# Fitting an antibody Fv to the strands and loops of a TIGR04076 family protein

The site on this bacterial TIGR04076 family protein posed a mixed chemical problem. Its strands and loops presented hydrophobic side chains alongside charged groups and polar backbone, so a binder had to cover greasy surface without stranding polar atoms away from water.

Target sequence: MAVTFPKIGNQVIAKVIGMQNDCTIGMKVGDEFELSVHQCGNFCGYFYHNLFNWVTTLQFGGTFPLFENPDIQVWDCPNAKNRVQVELKRIKR

Starting Fv: VH: EVQLVQSGAEVKKPGASVKVSCKASGYTFIAYVIHWVRQAPGQGLEWIGYINVLKDIETYRRKFQGRVTMTADTSTSTVYMELSSLRSEDTAVYYCARGSRPGSVFDGFAYWGQGTLVTVSS VL: DVQVTQSPSSLSASVGDRVTITCRSSQSLKLDEDTYPLSWYLHKPGKAPQLLIYEASNRASGVPDRFSGSGSGTDFTLTISSLQPEDFATYYCQQLIHFPLTFGQGTKVEIK

The predicted pose of the binder on its target:
Amino acid sequence: MAVTFPKIGNQVIAKVIGMQNDCTIGMKVGDEFELSVHQCGNFCGYFYHNLFNWVTTLQFGGTFPLFENPDIQVWDCPNAKNRVQVELKRIKR
Amino acid sequence: EVQLVQSGAEVKKPGASVKVSCKASGYTFIAYVIHWVRQAPGQGLEWIGYINVLKDIETYRRKFQGRVTMTADTSTSTVYMELSSLRSEDTAVYYCARGSRPGSVFDGFAYWGQGTLVTVSS
Amino acid sequence: DVQVTQSPSSLSASVGDRVTITCRSSQSLKLDEDTYPLSWYLHKPGKAPQLLIYEASNRASGVPDRFSGSGSGTDFTLTISSLQPEDFATYYCQQLIHFPLTFGQGTKVEIK
Repeated sequence: MAVTFPKIGNQVIAKVIGMQNDCTIGMKVGDEFELSVHQCGNFCGYFYHNLFNWVTTLQFGGTFPLFENPDIQVWDCPNAKNRVQVELKRIKR
Repeated sequence: EVQLVQSGAEVKKPGASVKVSCKASGYTFIAYVIHWVRQAPGQGLEWIGYINVLKDIETYRRKFQGRVTMTADTSTSTVYMELSSLRSEDTAVYYCARGSRPGSVFDGFAYWGQGTLVTVSS
Repeated sequence: DVQVTQSPSSLSASVGDRVTITCRSSQSLKLDEDTYPLSWYLHKPGKAPQLLIYEASNRASGVPDRFSGSGSGTDFTLTISSLQPEDFATYYCQQLIHFPLTFGQGTKVEIK
């Protein structure tokens, strides 16, 4: 069965920028993943679940009053031991 | 303008504790990680750890584990670092510092407090 | 822990001199093809450290053009193209990819 992913809204790229301990699924510092409401590729499912609202907001042009630059955000993996951080970057299509 | 203003110098005896404050202004306080760094006389800079107020995360370098506690008061936009069981080798200037990106631990420290001298002597 | 070792530990120079300081990391600091999280700081006694260079080669806001950074992998260089009176200070590198976030031991630049 072939699946396709629509290219709607902005592109969202997650880049692993650091971690305290090795990621459980083996993501490495420097790894990049395209995220959208429809797919996360090989990105960690638990982390993606925790990021979903942010991915949705970024993809569809939302803003975050808390953050000075709404196009770039840094979030932590919910695994407190490993503390993987990703940069989410919104790229307008 | 981003500013980090620290509490004044402290003189302590061995075995005591010290609590240094770092009051932040000019930015959304909870959005950024605060690091603590110290410099003992004649020595280089030494990273102690960080606090992420938004996520309620504190991480300490292993040599300080068990002796250091970092806390925050969001109503005053102030971070505290408490170091207990003080020894003479803890004599140093203690700095708070903030990175460039919200939430990031791994960015260069773009903003620094003025430093707080802690002297531990008999 | 990742060690970062600076060379030289101190140097004497005159105003106008070109100064080069190196920082070696015991492990690669490569984040991706274009990014090496290594920072350089200037520190004068009685003052807070000042960020000069981030990600190996980017000047921080307000830092004069005479300061430049280069390097990759494990070897990094801070260059001051024409030393000014205000540049006599101690310089530190810091790696920002491996926990704990370690600084170099410092390089003191003194007036000759």

All structures and binding effects described here came from computation, and none was measured. Residues are numbered sequentially along each chain, without an antibody numbering scheme, and binder residues are labelled VH or VL. Each variant was compared with its parent, the best design up to that point.

## CDR-H3 along the target's strands

The first variant put valine in place of VH Pro102, which rested against target Phe67. The mutation was predicted to hurt binding badly. No reliable bound structure emerged, so the reason could only be inferred: proline restricts the backbone, and it may have held CDR-H3 in a shape that valine could not maintain.

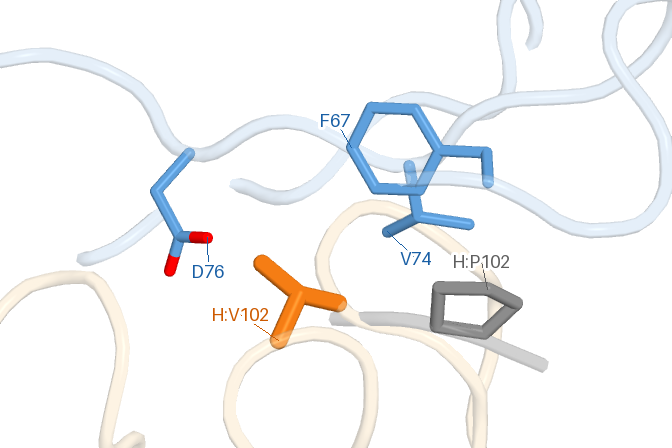
Valine in place of VH Pro102, overlaid on the parent's pose near target Phe67, Val74 and Asp76, with the old side chain gray, the new one orange and target residues blue. These views use one predicted model apiece and draw its polar contacts as dashes; some don't hold up in repeat predictions, and the text doesn't count them.

Next came leucine in place of VH Phe106, whose ring lay across target Gly18, Met19 and Gln85. Predicted affinity was severely compromised, and the complex could not be modelled with confidence. A glycine leaves a strand's backbone exposed, and a flat ring probably covered that surface better than a smaller, branched side chain.

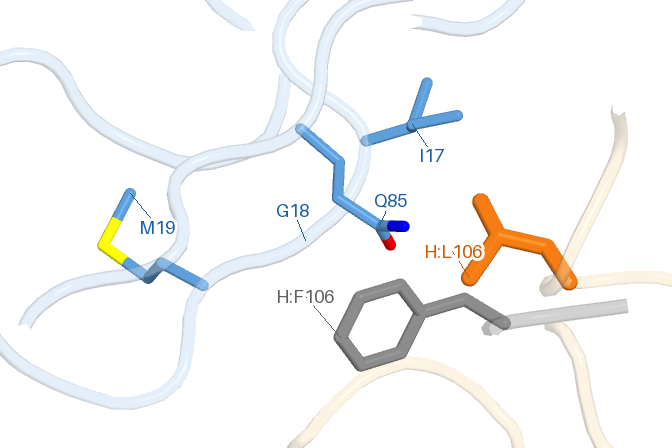
Leucine in place of VH Phe106, with target Ile17, Gly18, Met19 and Gln85.

A double variant carried tyrosine in place of VH Arg101, which formed a salt bridge with target Glu87, and threonine in place of VH Ser104, which touched target Val74. The complex was expected to be far looser than the parent's, and its geometry was uncertain. Losing the charge pair was a plausible cause, but so was crowding by threonine's extra methyl group, and neither mutation was tested alone.

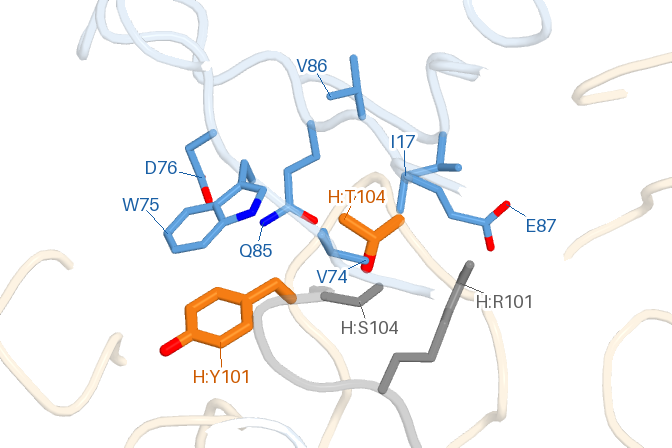
Tyrosine in place of VH Arg101 and threonine in place of VH Ser104, overlaid on the parent's pose near target Val74, Trp75, Gln85 and Glu87.

## CDR-L1, CDR-L3 and the VH periphery

Tryptophan was tried in place of VL Thr35, a CDR-L1 residue with no persistent target contact. Bearing it, the binder was predicted to bind much less strongly, and it had no dependable placement on the target. The contacts did not explain this, although the bulky indole may have disturbed the loop.

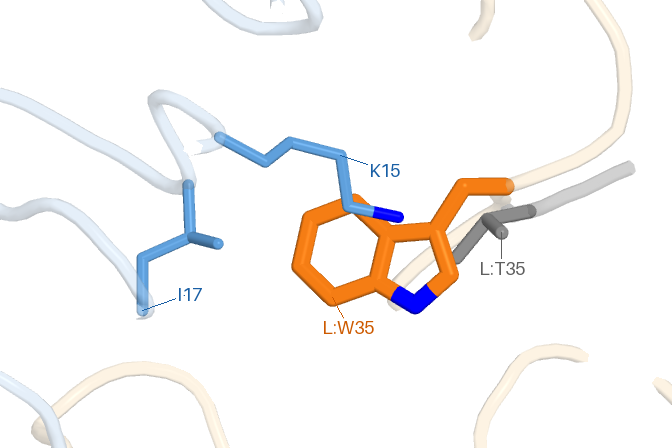
Tryptophan in place of VL Thr35, overlaid on the parent's pose near target Lys15 and Ile17.

Another variant combined glutamine in place of VL Thr35 with histidine in place of VH Asn52, which only grazed target Asp76. When binding was computed, the pair hurt it greatly. No trustworthy complex was obtained, and the blame could not be divided. With so little direct contact at stake, altered loop shape was one possible explanation.

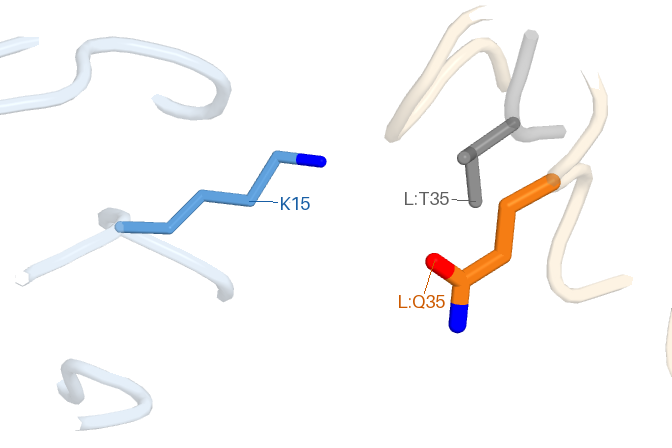
Glutamine in place of VL Thr35, with target Lys15.

In CDR-L3, tyrosine went in place of VL Phe99, which leaned on target Gln20. Modelled affinity fell sharply, with no clear bound arrangement. Tyrosine adds only a hydroxyl, which suggested that the ring's tip had either no spare room or no partner for a polar group.

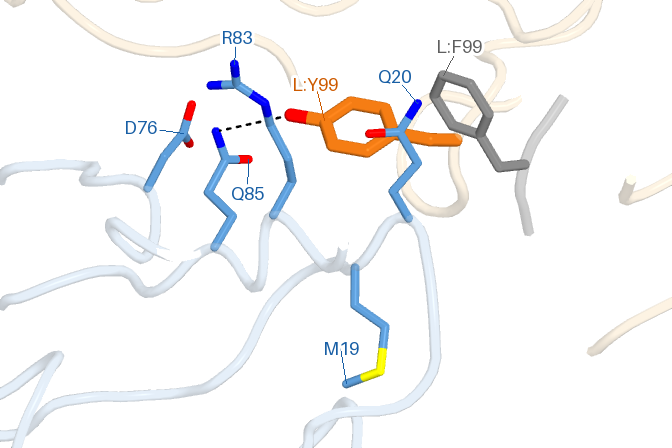
Tyrosine in place of VL Phe99, with target Met19, Gln20, Asp76, Arg83 and Gln85.

Glutamine was then put in place of VL Asp32, the salt-bridge partner of target Lys15. The predicted complex was much looser than the parent's, and its structure was unreliable. A neutral amide can form hydrogen bonds but cannot balance lysine's charge, so the acid probably mattered.

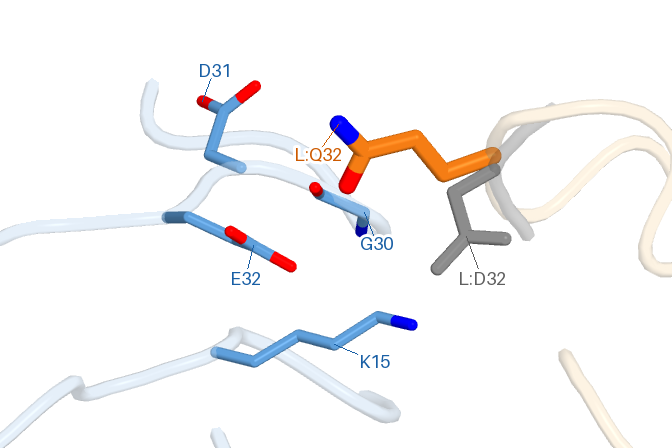
Glutamine in place of VL Asp32, with target Lys15, Gly30, Asp31 and Glu32.

The next variant had leucine in place of VL Phe99, again replacing the ring beside target Gln20. With this mutation the binder was predicted to bind far more strongly, and it replaced the starting design as the parent.

VL Leu99 lay against target Gln20 and Arg83, and both it and VL Ile97 now formed backbone-to-backbone hydrogen bonds with target Met19. VH Phe106 reached target Ile17, VL Leu31 traded target Val29 for Lys15, and VH Ile57 left target Arg83. The smaller side chain apparently let CDR-L3 settle close enough to pair its backbone with the target's, which also fitted the poor result for tyrosine.

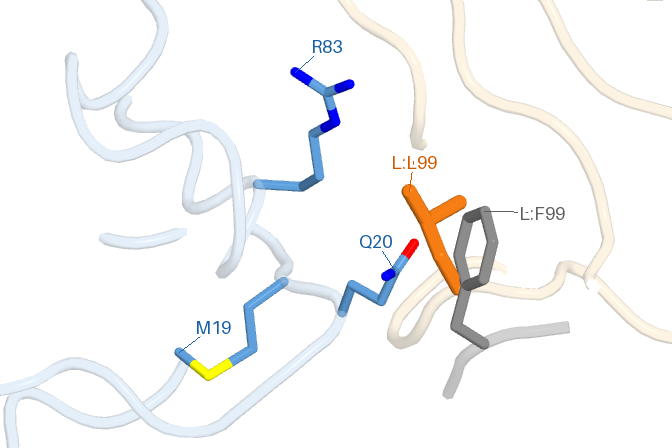
Leucine in place of VL Phe99, with target Met19, Gln20 and Arg83.

On that parent, leucine was tried in place of VL His98, which touched target Met19. It neither helped nor hurt predicted binding appreciably and was not kept. Leucine met the same methionine and added nothing, so that contact did not seem to need an imidazole.

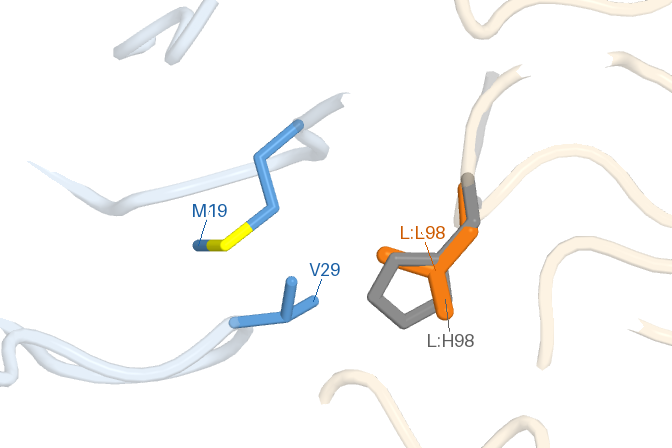
Leucine in place of VL His98, with target Met19 and Val29.

Glycine in place of VH Ala31, then touching target Phe67, was paired with phenylalanine in place of VL Leu99, which engaged target Met19, Gln20 and Arg83. Computed affinity was heavily compromised, and no credible pose was found. Restoring the starting phenylalanine could have accounted for the loss by itself, leaving the glycine's effect unknown.

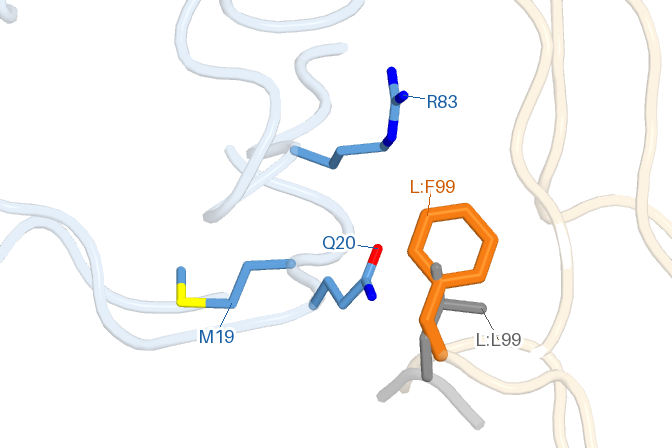
Phenylalanine in place of VL Leu99, with target Met19, Gln20 and Arg83.

A related variant put tyrosine in place of the same VL Leu99, along with leucine in place of VH Tyr32, which brushed target Glu68. This complex was expected to be much looser than the parent's and could not be placed reliably. Tyrosine at VL position 99 had already fared badly alone, making it the likelier culprit, though the VH mutation may have contributed.

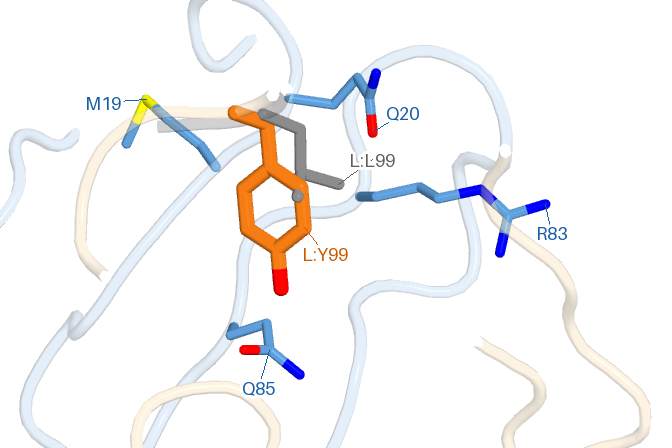
Tyrosine in place of VL Leu99, with target Met19, Gln20, Arg83 and Gln85.

## The patch around target Leu66 and the charged rim

Leucine was introduced in place of VH Gly103, whose backbone hydrogen-bonded to target Gln85. The resulting binder was predicted to bind more strongly and became the parent, with VL Leu99 retained.

The backbone bond survived, and the new side chain nestled against target Leu66, Phe67 and Trp75. VH Ala31 also gained contact with target Leu66, while VH Lys55 lost its salt bridge to target Asp76. Burying hydrophobic surface that glycine could not reach probably outweighed that loss.

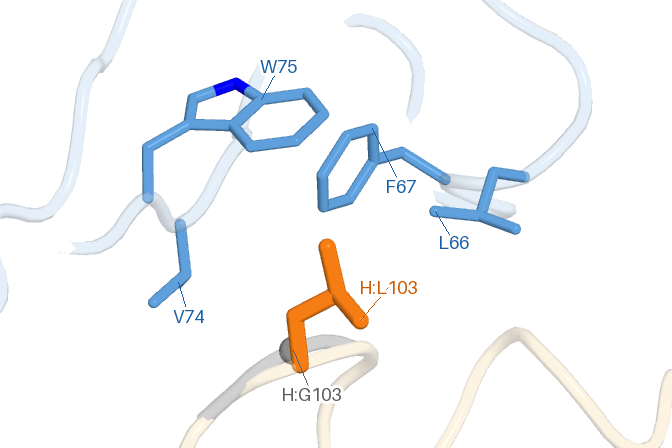
Leucine in place of VH Gly103, with target Leu66, Phe67, Val74 and Trp75.

Histidine followed in place of VH Tyr32, which in this parent hydrogen-bonded to target Glu68. Computed binding was neither clearly helped nor hurt, and tyrosine stayed. The histidine made no lasting target contact, implying that the bond had been worth little, as often happens where water can substitute.

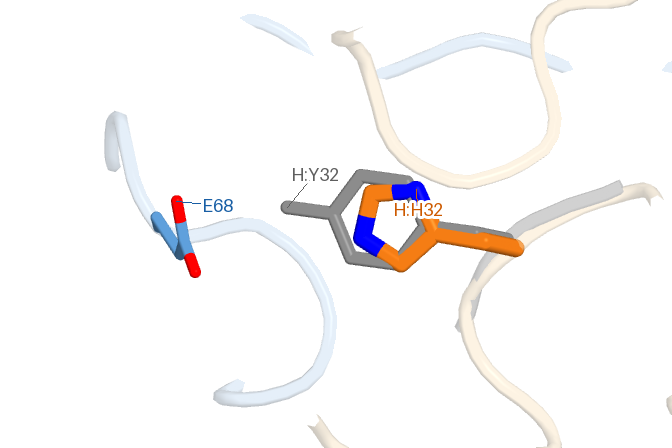
Histidine in place of VH Tyr32, with target Glu68.

Tyrosine in place of VH Ala31, which sat against target Leu66, came together with histidine in place of VH Tyr50, which skimmed target Asp76 and Arg83. Predicted affinity was reduced.

VH Tyr31 still met target Leu66, but VH His50 had no stable partner on the target. VH Pro102 picked up target Leu66, whereas VH Leu103 lost target Phe67 and VH Ile57 lost target Asp76. Either mutation might have shifted the neighboring loops into a poorer fit.

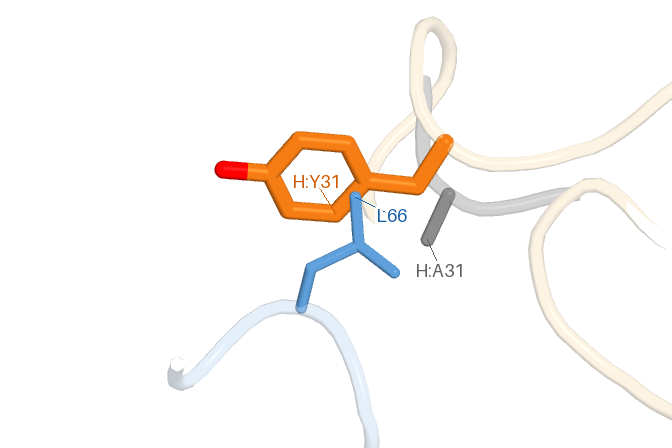
Tyrosine in place of VH Ala31, with target Leu66.

In CDR-H2, tryptophan went in place of VH Leu54, another neighbor of target Leu66. The modelled complex was about as tight as the parent's, so the mutation was not carried forward. The indole touched target Phe64 as well as Leu66, and VL His98 gained packing against target Gln20 and a hydrogen bond to its backbone. These additions brought no evident benefit, perhaps because accommodating so large a ring had a cost.

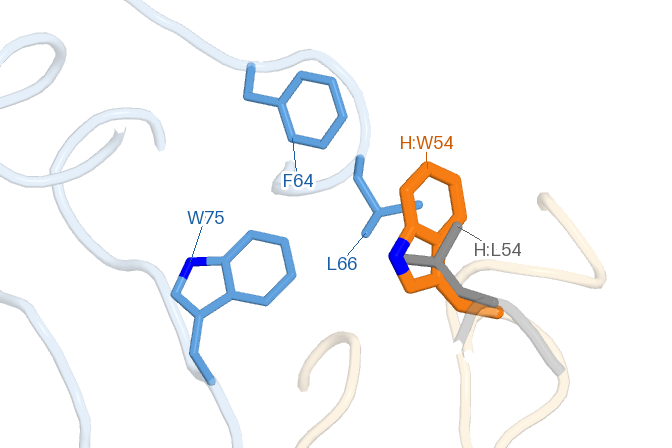
Tryptophan in place of VH Leu54, with target Phe64, Leu66 and Trp75.

Glutamine in place of VH Ala31, beside target Leu66, was combined with tryptophan in place of VL Asp32, the charge partner of target Lys15. Bearing these mutations, the binder was expected to bind far less strongly.

VH Gln31 contacted target Leu66 and Phe67 and hydrogen-bonded to the backbone of that leucine, which VH Leu103 no longer touched. VL Trp32 lay along target Lys15 and hydrogen-bonded to target Glu32. The missing salt bridge was the leading suspect, since glutamine alone at VL position 32 had also been costly, but disturbed VH packing could not be excluded.

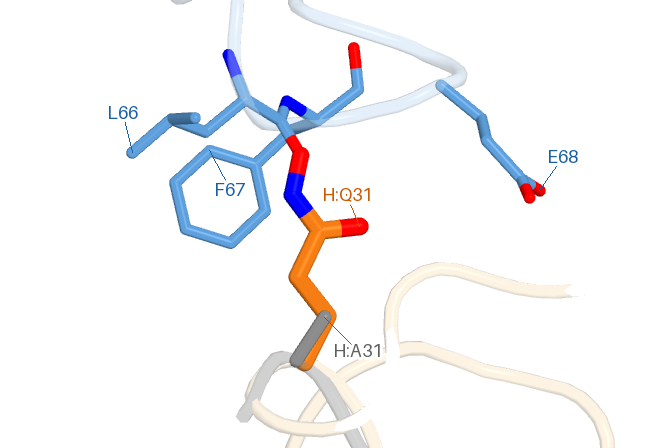
Glutamine in place of VH Ala31, with target Leu66, Phe67 and Glu68.

Phenylalanine in place of VH Leu54, which touched target Leu66, was tested with arginine in place of VL His98, which touched target Met19. Together they helped predicted binding, and both were kept.

VH Phe54 fitted against target Phe64, Leu66 and Trp75. VL Arg98 lay along target Met19 and Gln20, hydrogen-bonded to the latter's backbone and formed a salt bridge with target Asp22. A medium-sized ring plausibly suited the aromatic patch, and arginine had the length and charge to reach the acid, but neither was tried alone to establish its share.

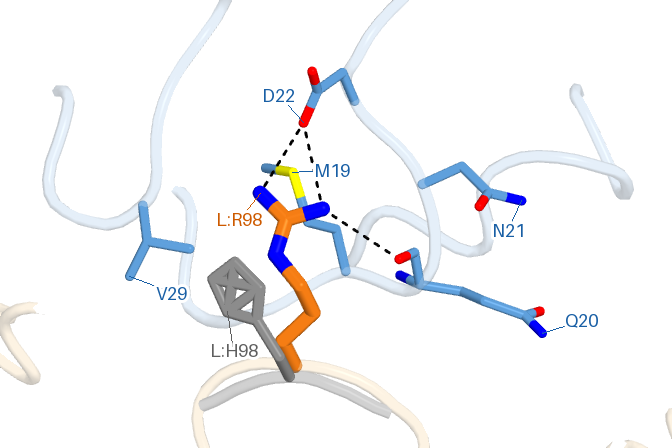
Arginine in place of VL His98, with target Met19, Gln20, Asn21, Asp22 and Val29.

## The interface as a whole

That variant was the best overall, with a confidently modelled interface and far better predicted binding than the start. It carried leucine in place of VL Phe99, leucine in place of VH Gly103, phenylalanine in place of VH Leu54 and arginine in place of VL His98.

Final Fv: VH: EVQLVQSGAEVKKPGASVKVSCKASGYTFIAYVIHWVRQAPGQGLEWIGYINVFKDIETYRRKFQGRVTMTADTSTSTVYMELSSLRSEDTAVYYCARGSRPLSVFDGFAYWGQGTLVTVSS VL: DVQVTQSPSSLSASVGDRVTITCRSSQSLKLDEDTYPLSWYLHKPGKAPQLLIYEASNRASGVPDRFSGSGSGTDFTLTISSLQPEDFATYYCQQLIRLPLTFGQGTKVEIK

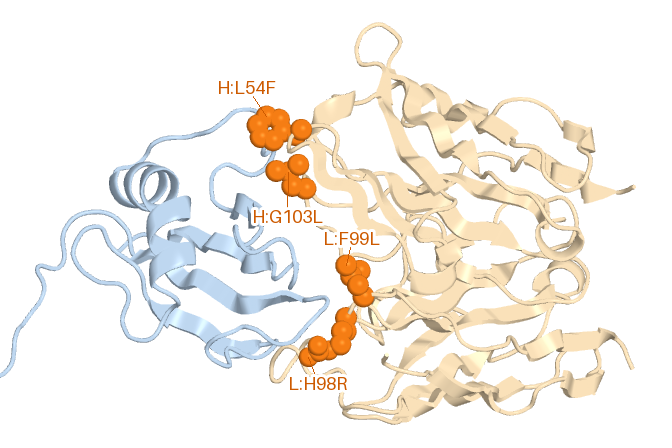
The final complex, with the target pale blue, the binder pale orange and side chains that differ from the start shown as orange spheres.

The predictions favored a CDR-H3 with proline at VH 102, a flat ring at VH 106 over target Gly18, and backbone hydrogen bonds from VH 103 and 105 to target Gln85. The patch formed by target Phe64, Leu66, Phe67 and Trp75 suited hydrophobic partners: leucine at VH 103 and, as part of a double mutation, phenylalanine at VH 54. In CDR-L3, leucine at VL 99 was strongly preferred, along with backbone pairing to target Met19.

Among the charges, the clearest preference was for aspartate at VL 32 facing target Lys15. Arginines at VH 101 and VL 98, facing target Glu87 and Asp22 respectively, were supported only by double variants.

The predictions argued against aromatic rings at VL 99, neutral replacements at VL 32 and tryptophan at VL 35. More tentatively, they favored leaving VH Ala31, Tyr50, Asn52 and Ser104 alone, since every variant that changed one of them fared worse, though always alongside another mutation.